Biochemist: The target is a DOMON-like domain-containing protein from Sphingomonadales: MAVLGINVTLVEDDNDRLLLRWRVDGGSALSLPAYSGSGRAEELWTTTCFEMFVQGDDRAYVEYNFSPSQRWAAYRFPTYRDGRSDEGLSDPPVIDHQQGDRFFVMTVKLPRPVDENLRIGLSAVIEEEGGVKSYWALAHPDGEPDFHDPACFIAALPAPVRS

The starting antibody Fv, with chains H: and L: each numbered sequentially, is: VH: EVQLQQSGGELAKPGASVKMSCKSSGYTDTDYAMHWAKQAAGAGLEWIGYIYLGYGATAYNAAFKGKATLAADKSSSTAYMAAAALTSEDSAVYYCARNTEPPMAYWGQGTTLTVSS VL: DVLMTQAPLTLPVSLGDQASISCRSSQALDYHHYPGRLEWYLQKPGQSPALLIYKASNRFSGVPDRFSGSGSGTDFTLKISRVEAEDLGVYYCFQSYQVPYTFGGGTKLEIK

Backbone model:
């Protein structure tokens, strides 16, 4: 496995949008799905896929899947792993990536889903040459990987200040 | 012991509306959904939608948007389904079913709706 | 929408036979390392549906161990190791993975 580590930076760009940047160190052997047009797609997590989970004031949360192919998905869950439905976005996420000899960087800019304090989970599914998969997260629960566990939503962005 | 008691059968004229209820007892966890399903005579089951009793979040099968409206009364652990602009195609048995950790683990006895000609 | 296709539509058996019912989904129901959101229900004549299996293979409380579920991805199977008279009725698979949730068309288990 060539991947040495993953770093993510999460910022609230202008109180109305989120900006994320994943950096994968040792990413020269990543399996990158080819560009296939931007837009929504299913089952993006079957290969290299970067994920964000956003929870506001209530227990509902949204799972975002972002692909290097510029495909994305968003799913709403009224409670832990239950009631999954497609979540619409006012504007599609803007996904850009760059691969170098020793690293891979992907940026995503998307609308802030709600004007509340946000609890955020960040994770990645990484596939490398030969079909080797690994699962990376900002936080893991005890036991098996579970990115939907609210205990993993340890990043925070305060509610925006509005006039 | 979880039990779901549905309201009694309904006979309605075309164009009318009905409202049926589903009361849970023996289990009051509002973190899980109440689902509704339709079964016309001699037919299979068709999912209508769900409502989360705690905070009223809903989702609907597109075939029932505009036909069915789901509501809940958290204090009485009762879910409601209203159906509007009835036609003979709405004649069916309507079930409620409550999630626990497994989905739709407990089912009501069904409410029969008959829409006359 | 996720289409659920069951086979066979009617399954005639003798009491004591093994029975096998298949269910295929139009998209995979697995997610990461999480078991598929696939359920099996039995509706006996004149009764409400009753849960048998959830998450593809877990027997619900009180369900006899002659019932077993298996499968992943898009292909799922319910097996009954020794059919009893109380097992007769219509079996439905159901996906609870993605709204709108959908039932299979049903499989009627009946005596030859």
């Amino acid at each position: 496995m060539a991947v040495l580590g993953i770093n993510v930076t999460l910022v609230e760009d202008d109180n109305d949008r989120l900006l994320l940047r994943w950096r994968v160190d040792g990413g020269s052997a990543l399996s990158l799905p080819a560009y296939s047009g931007s837009g929504r797609a299913e089952e993006l997590w079957t290969t290299t896929c970067f994920e964000m989970f956003v929870q506001g004031d209530d227990r509902a949360y949204v799972e975002y899947n972002f692909s290097p192919s510029q495909r994305w998905a968003a799913y709403r869950f009224p409670t832990y792993r239950d009631g999954r439905s497609d979540e619409g976005l006012s504007d599609p996420p803007v996904i850009d990536h760059q691969q170098g000899d020793r690293f891979f960087v992907m940026t995503v800019k998307l609308p802030r889903p709600v004007d509340e304090n946000l609890r955020i989970g960040l994770s990645a599914v990484i596939e490398e040459e030969g079909g080797v998969k690994s699962y990376w997260a900002l936080a893991h629960p005890d036991g098996e990987p579970d990115f939907h566990d609210p205990a993993c939503f340890i990043a925070a962005l305060p509610a925006p200040v509005r006039s | 012991e979880v039990q779901l008691q549905q309201s009694g059968g309904e006979l309605a004229k075309p164009g009318a509306s009905v409202k049926m209820s589903c009361k849970s007892s023996g289990y009051t966890d509002t973190d899980y959904a109440m689902h509704w399903a339709k079964q016309a005579a001699g037919a299979g089951l068709e999912w209508i939608g769900y409502i989360y009793l705690g905070y009223g979040a809903t989702a609907y099968n597109a075939a029932f948007k505009g036909k069915a409206t789901l509501a809940a009364d958290k204090s009485s652990s009762t879910a409601y389904m209203a159906a509007a602009a009835l036609t003979s195609e709405d004649s069916a048995v309507y079930y409620c079913a409550r999630n626990t950790e497994p989905p739709m683990a407990y089912w009501g006895q069904g409410t029969t709706l008959t829409v006359s000609s | 929408d996720v289409l659920m296709t069951q086979a066979p539509l009617t399954l005639p058996v003798s009491l004591g036979d093994q029975a096998s019912i298949s269910c295929r989904s139009s998209q995979a129901l697995d997610y990461h390392h999480y078991p598929g959101r696939l359920e099996w229900y039995l509706q006996k004549p004149g009764q409400s549906p009753a849960l048998l299996i959830y998450k593809a293979s877990n027997r619900f409380s009180g369900v006899p161990d002659r019932f077993s579920g298996s499968g992943s991805g898009t292909d799922f199977t319910l097996k009954i190791s020794r059919v009893e008279a109380e097992d007769l009725g219509v079996y439905y698979c159901f996906q609870s993975y993605q709204v709108p949730y959908t039932f299979g068309g049903g499989t009627k288990l009946e005596i030859k």

Structural biologist: Every structure and binding effect here is computed, not measured.

Biochemist: Does H:N99K + L:Q98Y improve predicted binding, or is it a liability?

Structural biologist: It's a large liability. H:N99 hydrogen-bonds to target D82, and L:Q98 to target R84 and D86. The mutant has no reliable pose, but the larger side chains may disrupt this polar network.

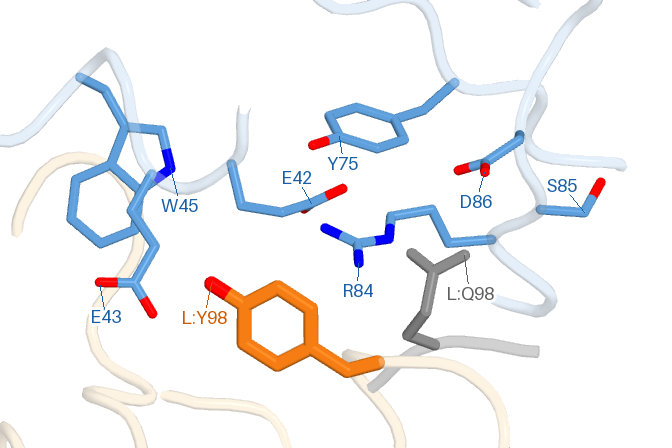
L:Q98Y near target R84 and D86, with the old side chain gray, the new orange and target residues blue. The close-ups each come from a single predicted structure, whose polar contacts are dashed; the discussion ignores those that don't recur across predictions.

Biochemist: How would you categorise the expected affinity effect of L:Y34S + L:Y101R?

Structural biologist: Strongly affinity-reducing. L:Y34 rests against target R81, while L:Y101 hydrogen-bonds to the target's G83 backbone. The new contacts are uncertain; serine may be too small, or arginine unable to reproduce that bond.

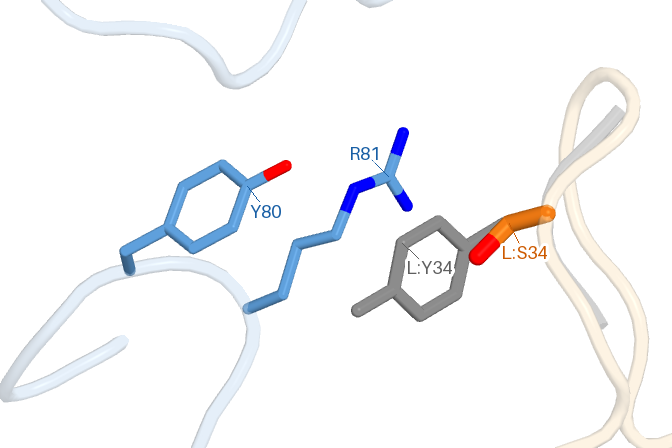
L:Y34S beside target Y80 and R81.

Biochemist: Should we consider H:Y55H + L:R37K a downgrade from the incumbent?

Structural biologist: No, a predicted lateral move, so the starting design stays. H:H55 still touches target P78 but loses tyrosine's backbone bond there and its contact with target D58. L:K37 keeps the salt bridge to target D82 and adds a bond to the target's R81 backbone, perhaps compensating.

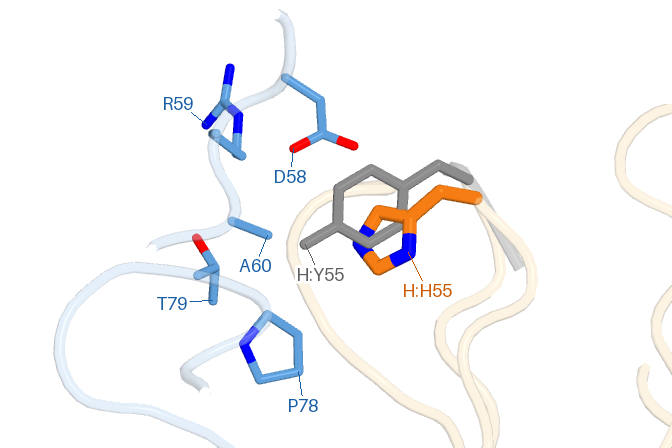
H:Y55H beside target D58 and P78.

Biochemist: Is H:Y55F + L:Q98E predicted to be the better binder?

Structural biologist: No, far worse, with no dependable pose. Phenylalanine cannot hydrogen-bond to target P78, though the histidine mutant tolerates that loss. I suspect the glutamate more, since it puts a negative charge where glutamine bonds to the acidic target D86.

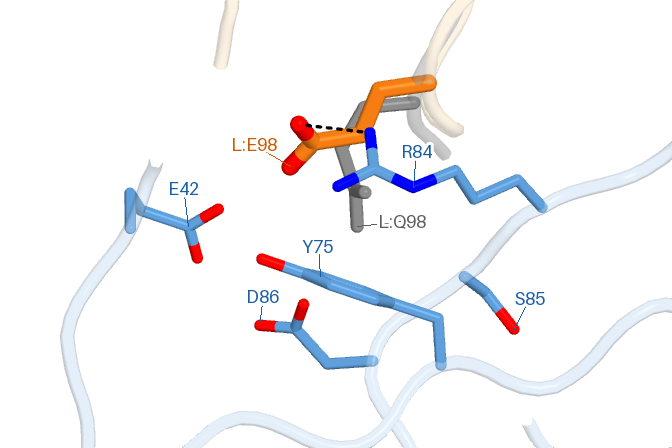
L:Q98E near target R84 and D86.

Biochemist: Choose a label for H:D31G + L:R37L: beneficial, detrimental or neutral.

Structural biologist: Highly detrimental, as modelled. The edits remove the charges pairing H:D31 with target R59 and L:R37 with target D82. The resulting arrangement is unclear, and either loss could matter.

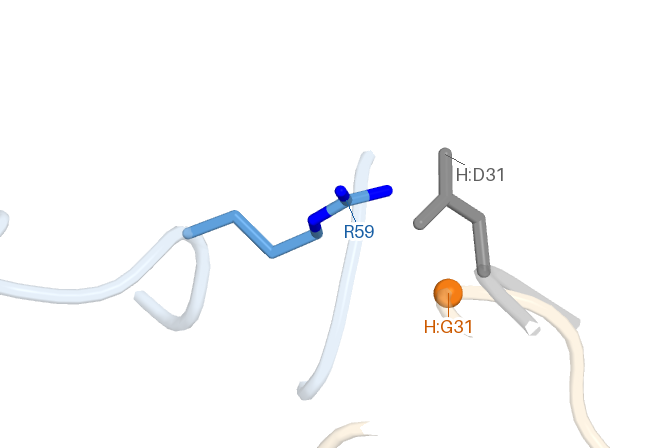
H:D31G beside target R59.

Biochemist: Does L:Y34D + L:Y97E hurt predicted binding?

Structural biologist: Yes, badly. These tyrosines lie against target R81 and R84, respectively, and L:Y97 also hydrogen-bonds to its arginine. Acids might seem natural partners, but no convincing pose emerges, suggesting that charge cannot replace the rings' packing surface.

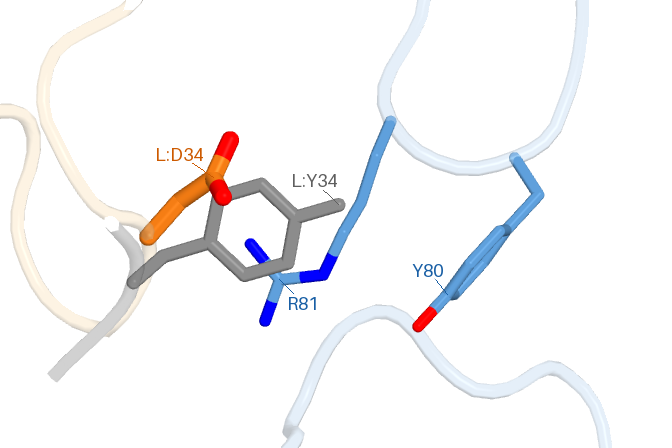
L:Y34D beside target Y80 and R81.

Biochemist: Is L:Y34F + L:Y101R an improvement or a liability?

Structural biologist: A large predicted liability. Phenylalanine retains the ring that meets target R81, yet the complex is again unresolved. Suspicion falls on the recurring L:Y101R, which removes the tyrosine bonded to target G83, although no mutant isolates it.

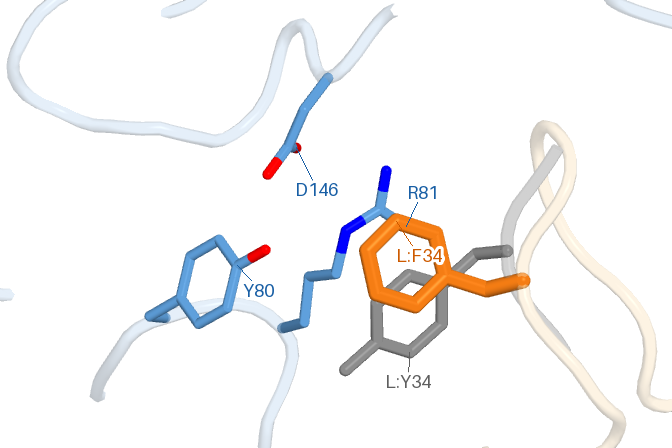
L:Y34F near target Y80, R81 and D146.

Biochemist: Which affinity category fits H:D31V + L:H33Y?

Structural biologist: Sharply affinity-reducing, by prediction. Valine cannot form the salt bridge to target R59, and tyrosine may crowd the spot where L:H33 meets target Y135. Without a trustworthy pose, both explanations are guesses.

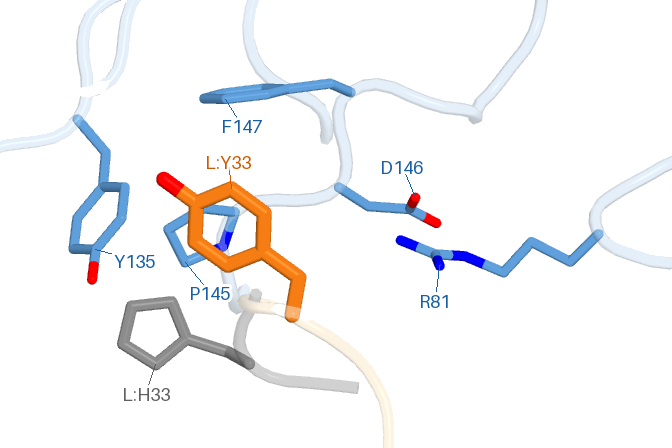
L:H33Y laid onto the incumbent's pose, near target Y135 and P145.

Biochemist: Would L:D30S + L:Y34L count as a downgrade?

Structural biologist: No, it computes as essentially level, and the incumbent stays. L:S30, like the aspartate, only grazes target W45. L:L34 keeps little contact with target R81, and L:Q98 loses its packing against target R84. The ring of L:Y34 therefore looks dispensable here.

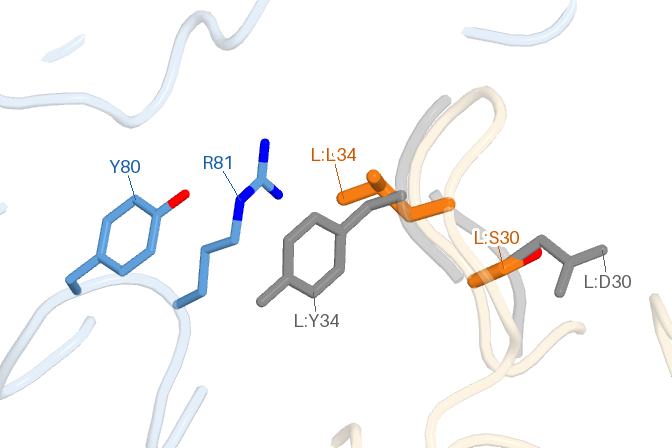
L:D30S + L:Y34L, with target Y80 and R81.

Biochemist: Is L:Y97E + L:Q98R expected to bind better?

Structural biologist: No, much worse. Both original residues press against target R84 and hydrogen-bond to it. The replacements cannot be placed reliably, but glutamate sacrifices a ring, and arginine may repel that target arginine.

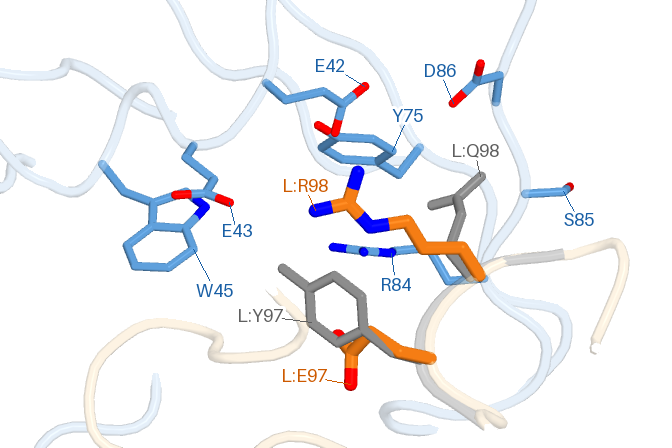
L:Y97E + L:Q98R near target R84 and D86.

Biochemist: Is H:D31N + L:H32Y beneficial, detrimental or neutral?

Structural biologist: Neutral in the predictions, so neither edit is kept. H:N31 holds target R59 by a hydrogen bond instead of a salt bridge. L:Y32 still contacts target W45, loses histidine's bond to target E51, and gains packing against target Y135 and F147, while L:H33 loses its own against Y135. Gains and losses may cancel.

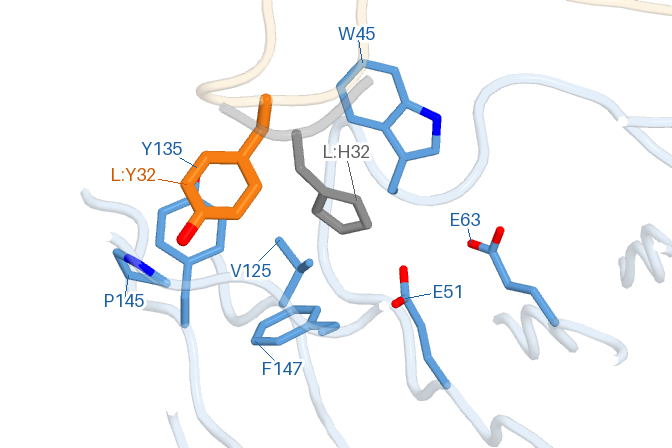
L:H32Y among target W45, E51, Y135 and F147.

Biochemist: Does H:D31E + L:Q98R hurt modelled binding?

Structural biologist: Yes, severely, leaving no credible pose. Glutamate preserves the charge facing target R59, though with longer reach. L:Q98R is the likelier culprit, since every mutant replacing that glutamine, the partner of target R84 and D86, fares badly.

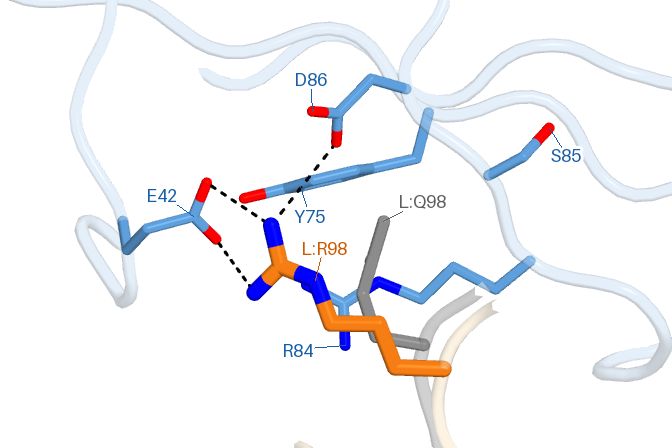
L:Q98R near target Y75, R84 and D86.

Biochemist: Does H:A57Y + L:Y101F improve computed binding, or is it a liability?

Structural biologist: It's a major liability. H:A57 just brushes target P78, where tyrosine might not fit, and L:F101 lacks the hydroxyl for bonding to target G83. The geometry is uncertain, but that hydroxyl is missing from every L:Y101 mutant, and all fare poorly.

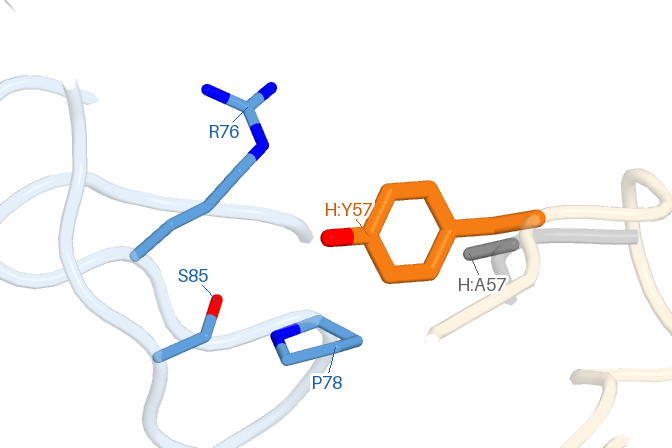
H:A57Y laid onto the incumbent's pose, near target R76, P78 and S85.

Biochemist: How would you categorise L:A28K + L:Y31P?

Structural biologist: Predicted affinity-enhancing, and it becomes the incumbent. L:K28 keeps alanine's backbone hydrogen bond to target E43 and adds packing against target E43 and W45. L:P31 still meets W45 but gives up tyrosine's contacts with target E63 and H148. Packing also lapses between H:D31 and target R59, and between L:Q98 and target R84. Lysine's length and charge may suit this acidic patch, and proline may stiffen CDR-L1, but their contributions cannot be separated.

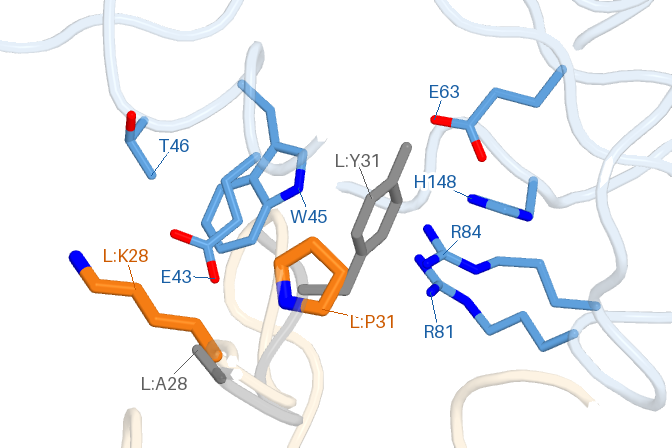
L:A28K + L:Y31P near target E43, W45, E63 and H148.

Biochemist: Should adding H:Y55N + L:H32N be considered a downgrade from that incumbent?

Structural biologist: No, a predicted upgrade, and both edits are kept. H:N55 only skims target D58 and P78, whereas tyrosine sits against P78. L:N32 trades histidine's packing against target W45 and V125 for packing and a hydrogen bond with target Y135. L:H33 gains contact with target P145, and L:Q98 settles back against target R84. The smaller side chains may let their neighbours seat better.

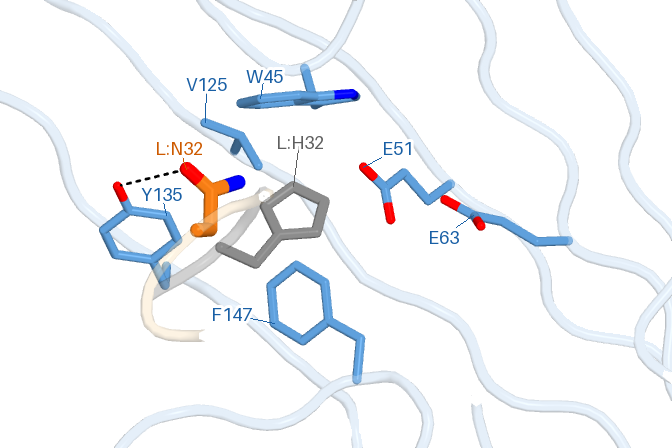
L:H32N among target W45, V125 and Y135.

Biochemist: Which design is best overall?

Structural biologist: The one carrying H:Y55N + L:A28K + L:Y31P + L:H32N, predicted to bind better than the start, with moderate confidence in its interface: VH: EVQLQQSGGELAKPGASVKMSCKSSGYTDTDYAMHWAKQAAGAGLEWIGYIYLGNGATAYNAAFKGKATLAADKSSSTAYMAAAALTSEDSAVYYCARNTEPPMAYWGQGTTLTVSS VL: DVLMTQAPLTLPVSLGDQASISCRSSQKLDPNHYPGRLEWYLQKPGQSPALLIYKASNRFSGVPDRFSGSGSGTDFTLKISRVEAEDLGVYYCFQSYQVPYTFGGGTKLEIK

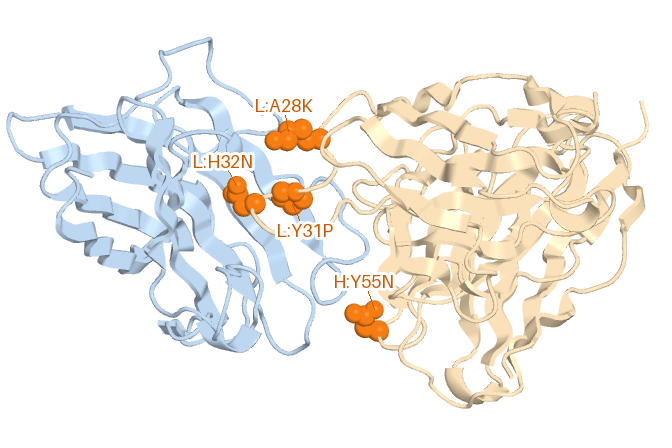
The final complex, with the target pale blue, the binder pale orange and side chains differing from the start as orange spheres.

Biochemist: So what does this target want from a binder?

Structural biologist: The predictions favor a precise polar grip on the target loop from P78 to D86. Target D82 takes a positive side chain, L:R37 or apparently lysine, plus a hydrogen bond from H:Y52. The tyrosines H:Y50 and L:Y101 bond to the target's G83 backbone. L:Y97, L:Q98 and the L:V99 backbone hold target R84, with the neutral glutamine also reaching target D86.

Beyond that loop, they favor aspartate or asparagine at H:31 facing target R59, L:K28 and L:P31 against target W45, and the compact, polar L:N32 and L:H33 at target Y135. Edits always come in pairs, so individual preferences remain inferences. Still, the predictions favor reshaping CDR-L1 while avoiding replacement of L:Q98 or L:Y101, an acid in place of L:Y97, and nonpolar residues at the salt bridges.